Side-chain changes in a minibinder against a Rickettsia antiporter subunit

The target is the putative monovalent cation/H+ antiporter subunit D of Rickettsia canadensis.

Target sequence: MGLIIDNSIFIALERGKINTKAWLNYDKAFISPITLIELLMVIDRVDNDNRRIKHLDFIEYVKSLFIILPFGIKEAYTYARIIHNLYEANIAISTHNLLIATTAITNNCKKLSKDSRARSVNSLF

Starting binder sequence: MKKILKLAQEIGKAVDEGDVEKMKKLVGELVEEVKKEKKSSLELKIILPYVIGRFLKYEDKKKDDSADELIDDVFEVLREIKKRQ

Folding the sequences together gives this model.
């Protein structure tokens, strides 16, 4: 039983549009390497060494709280199948969300999102 | 847990307003409420990094260290939650 976390959960939390009761059913949280990339990209834009160190410390805590799921060969095969099915179903989804959904599907995890198209991708598989 | 979620949302609002004294007050309340929790939970593992991330973003925008103490306070609580797994 696992939940994949991305920025959409933080945005929903900030806007007060999330039902945390749904989180009670999960013991483990996972993140995609896409989310880790986003955190790492911030470091290069920080112009102060002390703040850069705080960002690095934050990333280490995130890595310790969540299991980072790989995006390798299994995910590549899953991605190719999903995008084919989406084209046949005439469903549009961003590449960012498709990569995260692919990671979740490959590992039998759930992705909680306000984007109904991301939830629809999960239901196709 | 509802009170912790509400405090986190109010912290986000205080960050948007740039009200450092309100941030300090709310973080103190958040720390006390989290200390009352008996176990770590998935909610805390999401909420606490969210708060830290908001303060880091605030400092990056201001190009200062005005939220460092607040960040450290939330990190300490997060470290305590991790120990209780």
């Amino acid at each position: 039983m696992g939940l994949i976390i991305d920025n959409s959960i933080f945005i929903a939390l900030e806007r007060g549009k999330i039902n945390t009761k749904a989180w009670l059913n999960y013991d483990k949280a996972f993140i995609s390497p896409i989310t880790l990339i986003e955190l790492l990209m911030v470091i290069d834009r920080v112009d102060n060494d002390n703040r850069r160190i705080k960002h690095l410390d934050f990333i280490e805590y995130v890595k310790s709280l969540f299991i980072i799921l790989p995006f390798g060969i299994k995910e590549a095969y899953t991605y190719a199948r999903i995008i084919h099915n989406l084209y046949e179903a005439n469903i549009a989804i961003s590449t960012h969300n498709l990569l995260i959904a692919t990671t979740a599907i490959t590992n039998n995890c759930k992705k909680l999102s306000k984007d109904s198209r991301a939830r629809s991708v999960n239901s196709l598989f | 847990m509802k009170k912790i979620l509400k405090l986190a949302q109010e912290i986000g609002k205080a960050v948007d307003e740039g009200d450092v004294e309100k941030m300090k007050k709310l973080v103190g309340e958040l720390v006390e409420e989290v200390k009352k929790e008996k176990k770590s939970s998935l909610e805390l593992k999401i909420i606490l990094p969210y708060v830290i991330g908001r303060f880091l973003k605030y400092e990056d925008k201001k190009k200062d260290d005005s939220a460092d103490e607040l960040i450290d306070d939330v990190f300490e609580v997060l470290r305590e939650i991790k120990k209780r797994q």

All structures and outcomes described here are computed predictions, and none has been measured by experiment.

1. Provided I46F and K82L are present, the binder's hold on the target is predicted to loosen. In helix 3, F46 keeps the isoleucine's contacts with target I5, F10 and W23 and adds I9 and L13. In helix 4, L82 gives up a hydrogen bond to target S64 and lies against Y61 and L65. The added hydrophobic contact brings no net benefit, and the starting design remains the current lead.

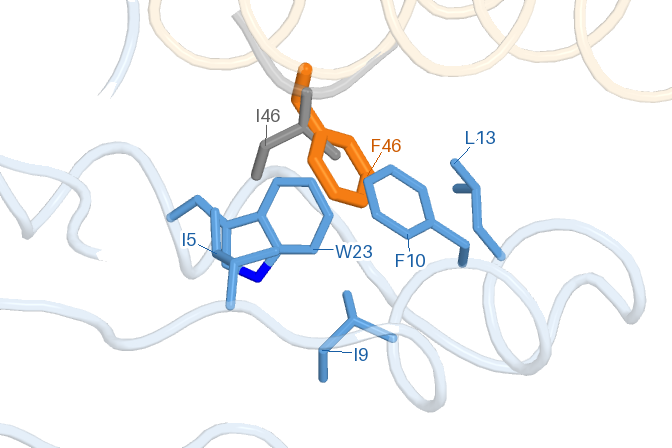
I46F is shown with target I5, I9, F10, L13 and W23, the old side chain in gray, the new in orange and the target residues in blue. Here and below, any dashes link polar atoms that lie close in one sampled model; the description keeps to bonds found in a majority of the models.

2. If Y50F and R54Y are introduced into helix 3, binding is expected to weaken. F50 covers target F10, L13 and E14 as the tyrosine does, while Y54 replaces a salt bridge to target E14 with uncharged contact. The lost charge pair is a plausible cost, although the missing hydroxyl at position 50 may also matter.

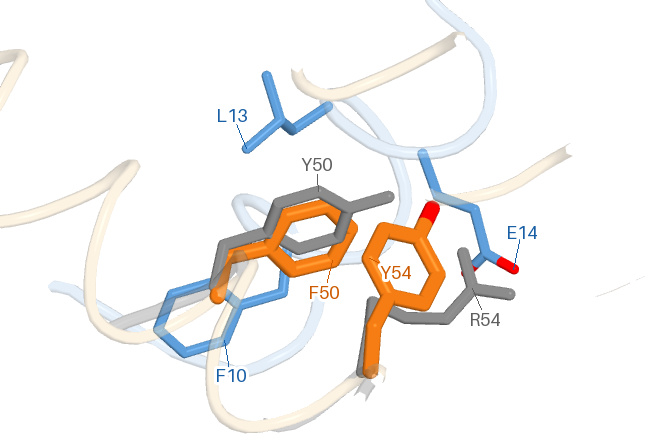
Y50F and R54Y are shown beside target F10, L13 and E14.

3. For K45L, E59Q and D64Y, the predicted consequence is worse binding. Binder position 45 only grazes target L65 and F66 with either side chain. The other two changes withdraw from target R51, which loses the packing of binder E59 and a hydrogen bond from the loop backbone at D64. Whether those losses cause the decline is unclear.

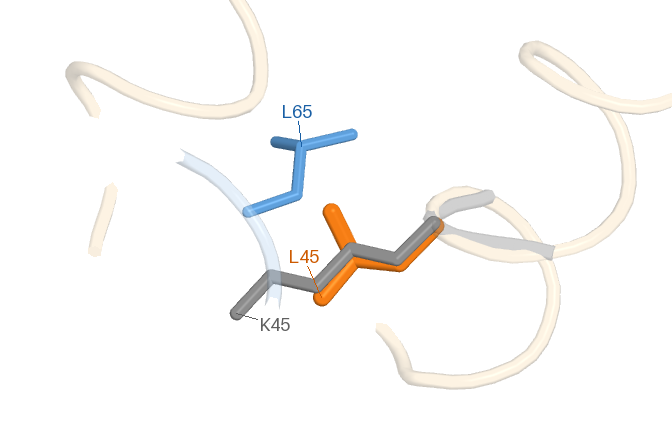
K45L is shown next to target L65.

4. Provided L42V, G53L and L78M are present, the modelled hold tightens. In helix 3, L53 places a hydrophobic side chain against target F58, where glycine offers almost nothing. V42 shifts from target W23, Y26 and A29 to Y26, D27 and K28, and M78 in helix 4 keeps target Y61 but leaves L65. Filling the space beside F58 is an attractive explanation, though no change is isolated. All three are carried forward in the current lead.

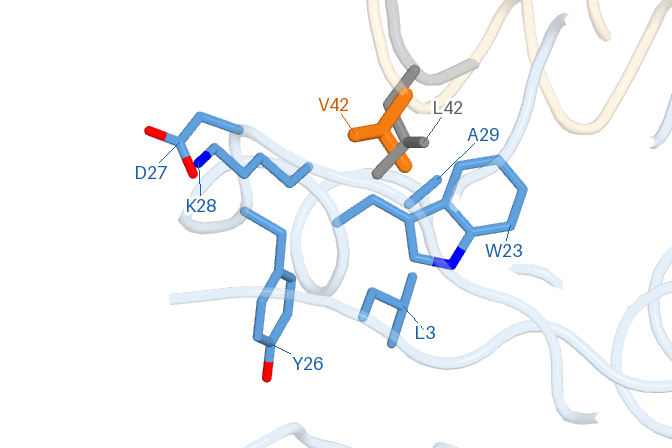
L42V is shown among target L3, W23, Y26, D27, K28 and A29.

5. If L5Y, R54K and L56Q are introduced, binding is predicted to weaken. Y5 in helix 1 reaches target L13 and W23 as well as T20, and binder K54 preserves the salt bridge to target E14. Q56 forms hydrogen bonds to target H55 and the backbone of target K54, but loses the leucine's packing against K54 and F58. Polar bonds may be poor compensation for that nonpolar contact.

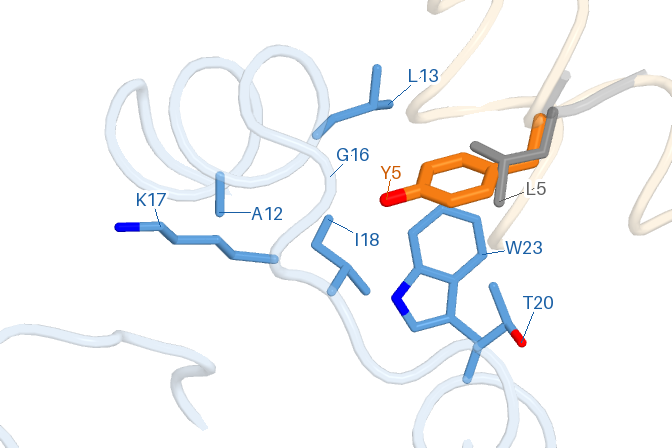
L5Y is shown with nearby target residues, including L13, T20 and W23.

6. With Q9R and D60G, computed binding becomes much worse. Binder position 9 stays at the fringe, near target L13 and G16. Glycine at position 60 removes a salt bridge to target R51 and both the hydrogen bond and packing with H55, and binder K63 also loses its pairing with target D47. Dismantling this polar network probably contributes, and glycine may also destabilize helix 3.

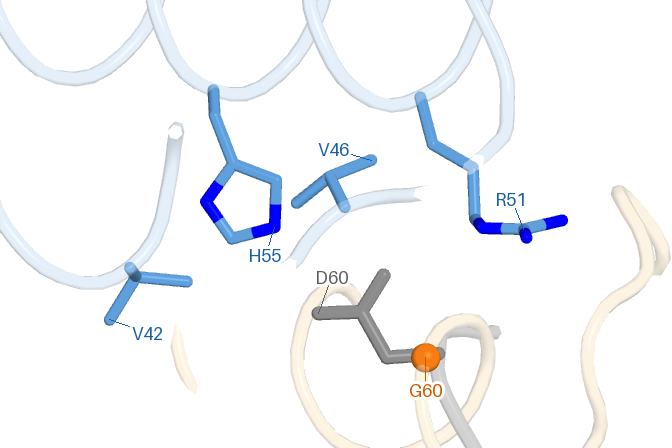
D60G is shown with target V42, V46, R51 and H55.

7. Provided P49E, Y50A and D68T are present, the hold is predicted to loosen greatly. In the current lead, P49 rests on target F58, Y50 covers target F10, L13 and E14, and D68 meets target N50 and K54. The variant cannot be placed reliably on the target, so its contacts are unknown. A charge beside F58 and the removal of a large ring are both plausible liabilities.

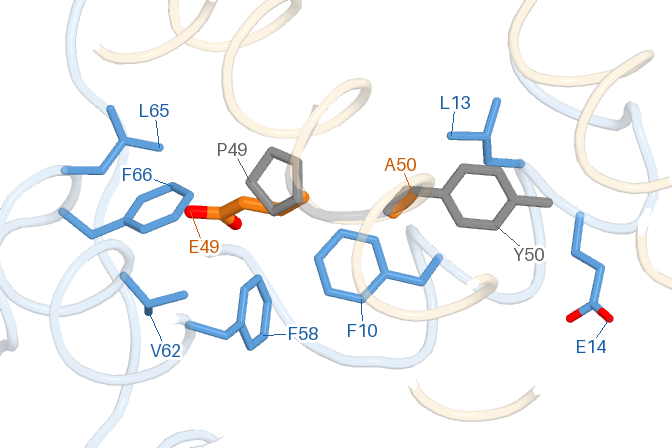
P49E and Y50A are overlaid on the earlier design's pose, near target residues including F10, L13, E14 and F58.

8. If P49T and E59N are introduced, binding is expected to improve. Where proline meets only target F58, T49 touches F10, F58 and F66, while N59 largely withdraws from target R51. Binder K45 gains a hydrogen bond to the backbone of target L65, and I52 and I71 gain contact with target Y61 and K54, respectively, although some other contacts lapse. Threonine may fit the aromatic cluster better, and replacing proline may relax helix 3, but the changes are not tested separately. Both join the current lead.

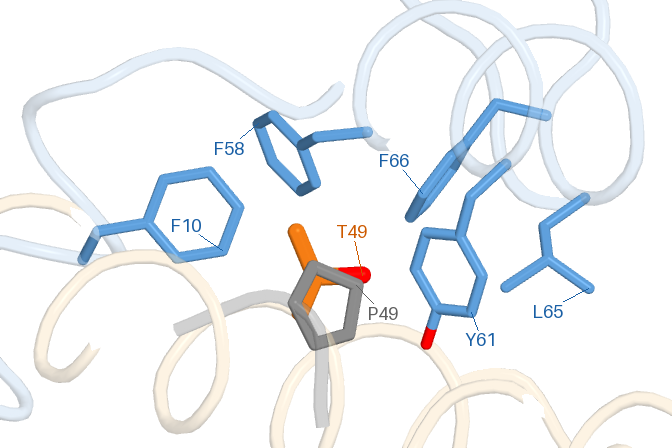
P49T is shown with target F10, F58, Y61, L65 and F66.

9. For T49A, L53F and L56V, the predicted consequence is far worse binding. A49 retains only target F10, F53 only target F58, and V56 only target H55. Binder K45 also loses its hydrogen bond to target L65. Contact thins along successive turns of helix 3, suggesting that a larger ring at 53 cannot make up for smaller neighbours.

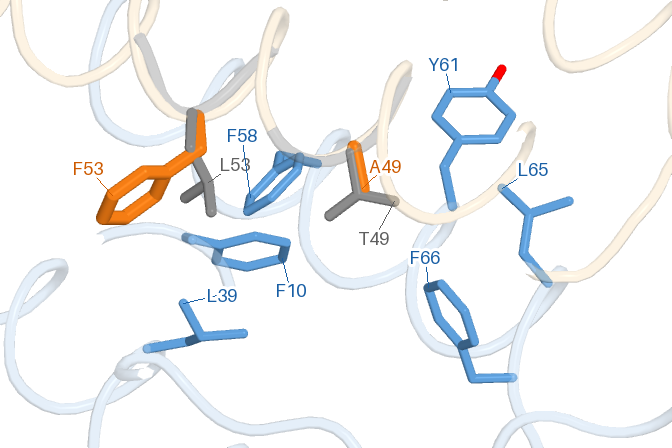
T49A and L53F are shown among target residues including F10, F58 and F66.

10. Provided T49Y and Y50F are present, the computed hold loosens. Y49 keeps the threonine's aromatic partners and adds target V62, while F50 retains target F10, L13 and E14. Binder I52 and I71, however, lose target Y61 and K54. The bulk at 49 may displace other parts of the binder, though Y50F, also present in round 2, could contribute.

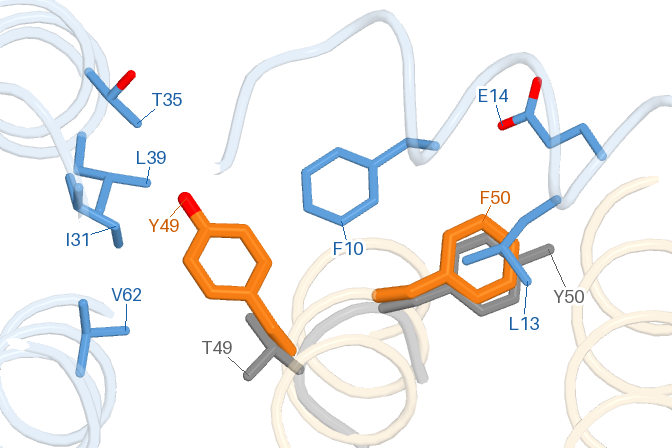
T49Y and Y50F are shown with target residues including F10, L13, E14 and V62.

11. If Y50D, L53K and K82R are introduced, binding is predicted to weaken. D50 still touches target F10 and L13 but brings a negative charge close to E14, and K53 sets a charged side chain against target F10 and F58. R82 keeps the hydrogen bond to the backbone of target S64 and adds contact with L65. Repulsion and the cost of burying charge are the likelier explanations.

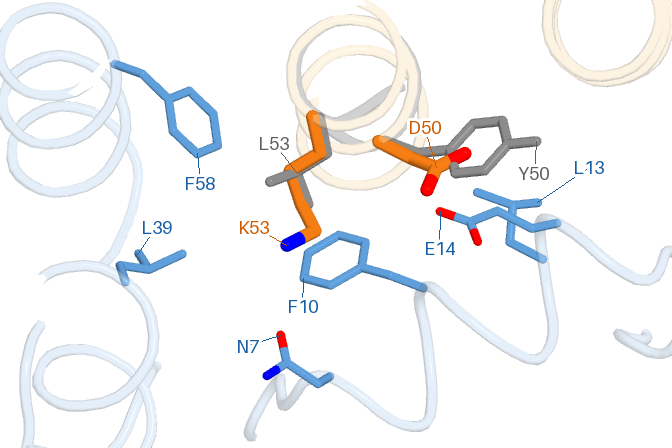
Y50D and L53K are shown near target residues including F10, L13, E14 and F58.

12. With L5A, L48F and I71K, modelled binding worsens. A5 touches target T20, and binder position 48 remains marginal beside target Y61. K71 loses the isoleucine's contact with target K54, perhaps because the two lysines repel. Binder T49 and Y50 also slip from target F66 and F10 toward L13 and G16, so the cause may be distributed.

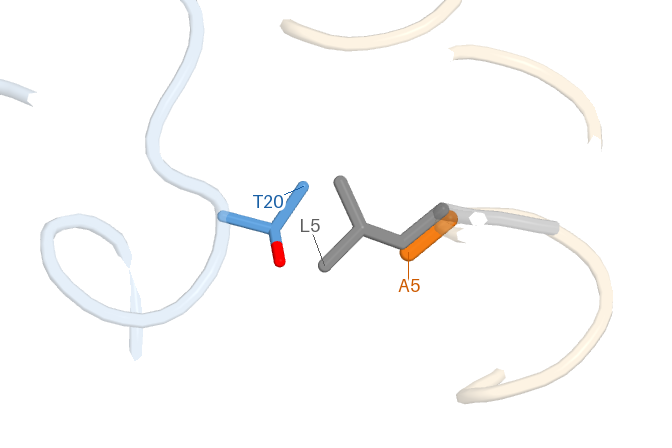
L5A is shown beside target T20, with the old binder overlaid on the new pose.

13. Provided I52L and L53V are present, the hold is expected to loosen. Both positions keep target F58, but L52 loses target Y61, and V53 exchanges target F10 for E14. Since both changes preserve hydrophobicity, shape and reach appear to matter in this part of helix 3.

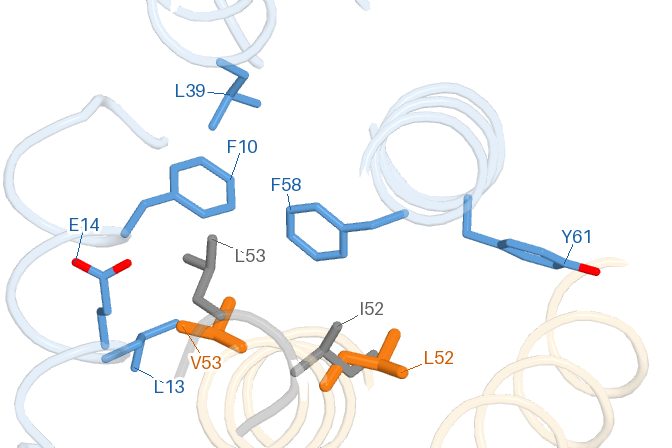
I52L and L53V are shown with target residues including F10, E14, F58 and Y61.

14. If K45D, I46V and D72G are introduced, predicted binding weakens sharply. D45 stays against target L65 and F66 but loses the hydrogen bond to the L65 backbone, and G72 in helix 4 forfeits a salt bridge to target K54. Binder V46 touches more of the hydrophobic surface, adding target I9, F10 and F66. The polar losses may outweigh that gain.

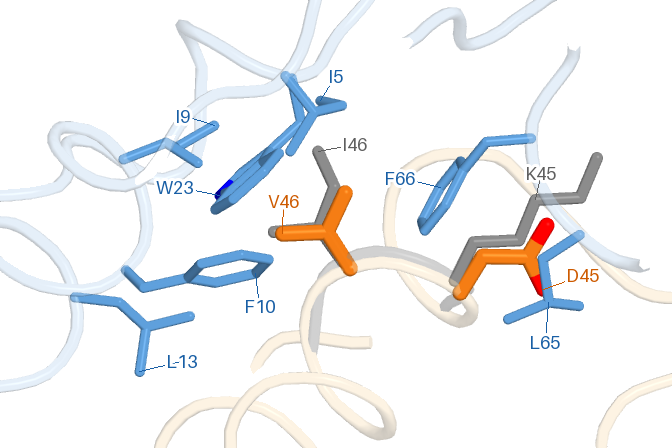
I46V and K45D are shown with target residues including I5, F10, W23, L65 and F66.

15. For Q9S and L56S, the computed consequence is worse binding. Binder Q9 has little to lose, merely brushing target G16. L56, by contrast, lies against target K54, H55 and F58, and serine maintains none of these contacts. Together with rounds 5 and 9, this suggests that position 56 needs a nonpolar side chain with the reach of leucine.

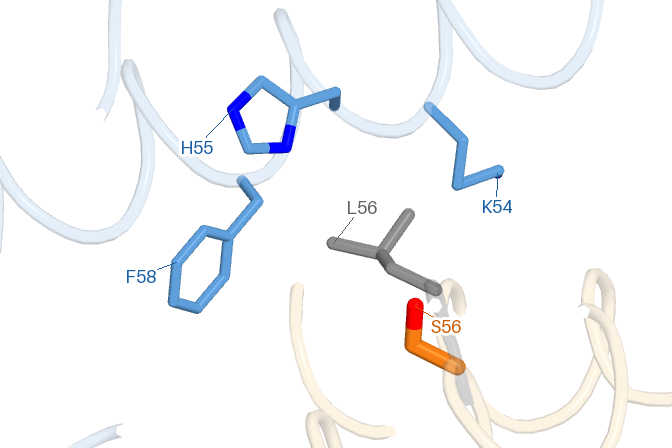
L56S is shown with target K54, H55 and F58.

16. Provided R54F and D64L are present, the hold is predicted to loosen greatly. F54 touches target E14 as the arginine does, and loop position 64 remains peripheral to target R51. Binder T49 loses target F66, while I46 gains target F10. These modest shifts do not explain so large a decline, though removing a positive charge near E14 and a negative one near R51 may be costly.

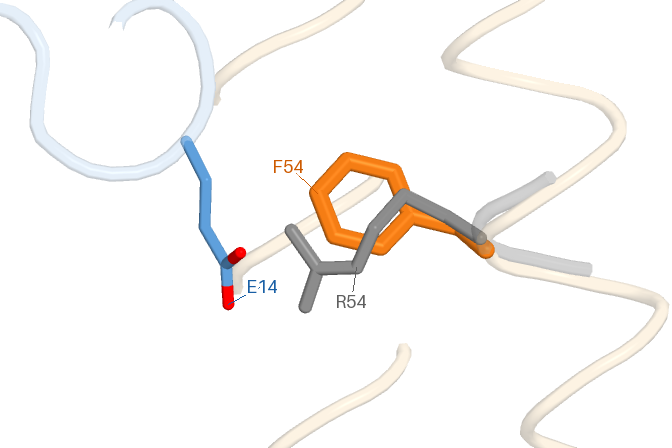
R54F is shown beside target E14.

17. If I46M, K63G and R79K are introduced, binding is expected to stay about the same. M46 keeps target I5 and W23 and adds F66, while G63 in the loop loses the salt bridge to target D47. Neither side chain at binder position 79 makes lasting contact. The changes may each be tolerated or may offset one another, and none is carried forward.

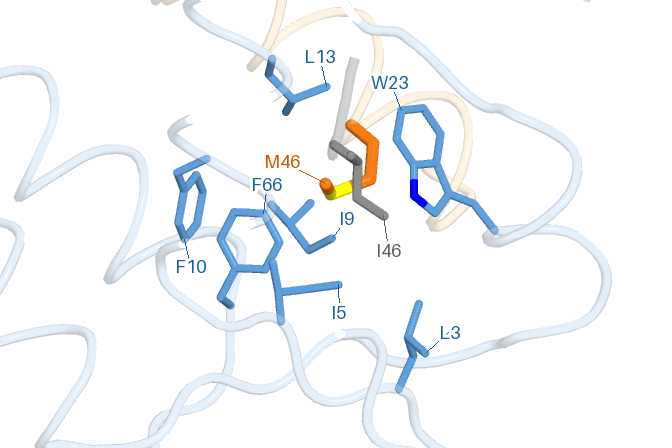
I46M is shown among target residues including I5, W23 and F66.

18. With L53M and F75L, predicted binding holds at about the same level. M53 spans target F10 and F58 as leucine does, consistent with a need for a flexible hydrophobic chain of sufficient length. L75 keeps target Y61 but loses D57 and F58, while binder R54 regains its salt bridge to target E14. The current lead is unchanged.

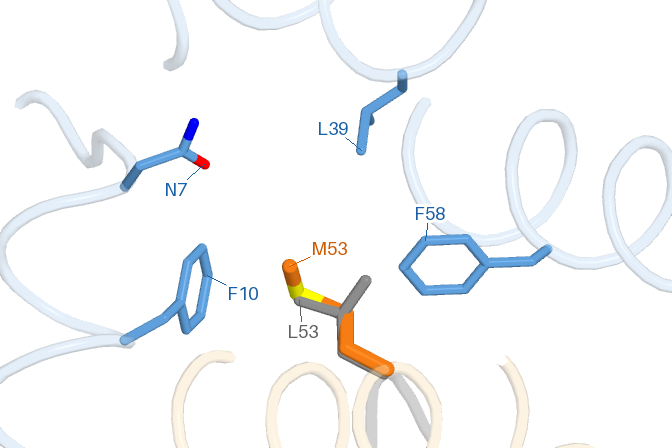
L53M is shown with target N7, F10, L39 and F58.

19. Provided K63R and D72G are present, the modelled hold loosens. R63 preserves the salt bridge to target D47, whereas G72 loses the one to target K54, and binder I71 also leaves that lysine. As in round 14, D72G is a reasonable suspect, through either the lost charge or a less stable helix 4.

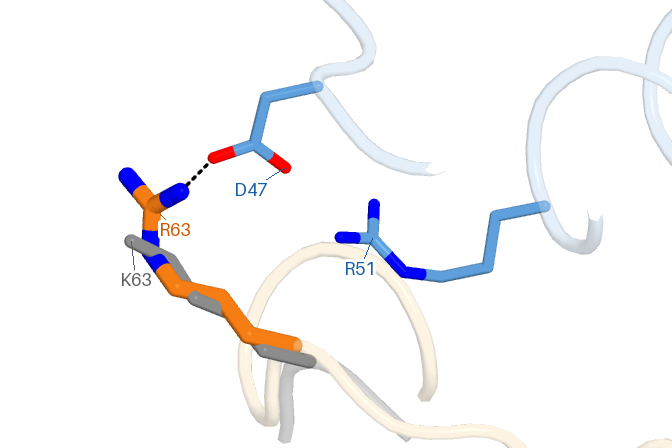
K63R is shown with target D47 and R51.

The best design overall is that of round 8, which carries L42V, P49T, G53L, E59N and L78M. It is predicted to bind far better than the starting design, and its interface is modelled with confidence.

Final binder sequence: MKKILKLAQEIGKAVDEGDVEKMKKLVGELVEEVKKEKKSSVELKIILTYVILRFLKYNDKKKDDSADELIDDVFEVMREIKKRQ

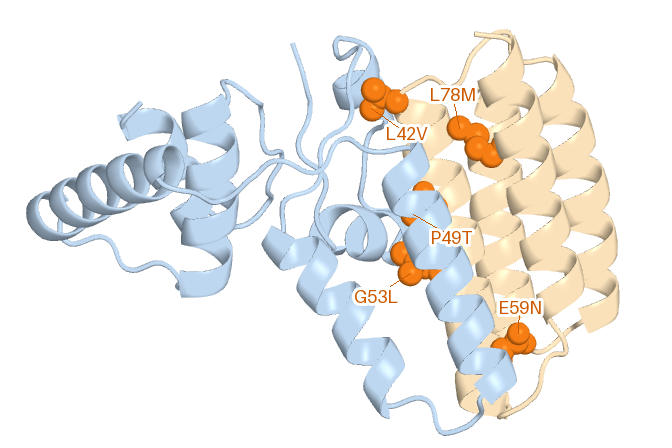
The final complex is shown with the target in pale blue, the binder in pale orange and the side chains that differ from the start as orange spheres.

The predictions favor a binder whose helix 3 fits closely against the target's aromatic surface at F10, F58, Y61 and F66. Because every round combines changes, the preferences at individual positions are inferences. On the binder, they point to a compact threonine at 49, tyrosine at 50, isoleucine at 52, leucine or methionine at 53, and leucine at 56. Isoleucine or methionine at 46 covers target I5 and W23, V42 meets the target loop from Y26 to A29, and hydrophobic residues at 75 and 78 bring helix 4 against target Y61.

Around this core, the predictions favor complementary polar groups: binder D60 facing target R51 and H55, binder D72 facing target K54, binder R54 near target E14, and binder K45 reaching the backbone of target L65. They disfavor charges at binder positions 49, 50 and 53, shorter or polar residues at 56, aromatic replacements at 54, and glycine at 60 or 72. Extra bulk or additional contacts do not reliably improve predicted binding, and a close fit that preserves the surrounding charge pairs appears to matter more.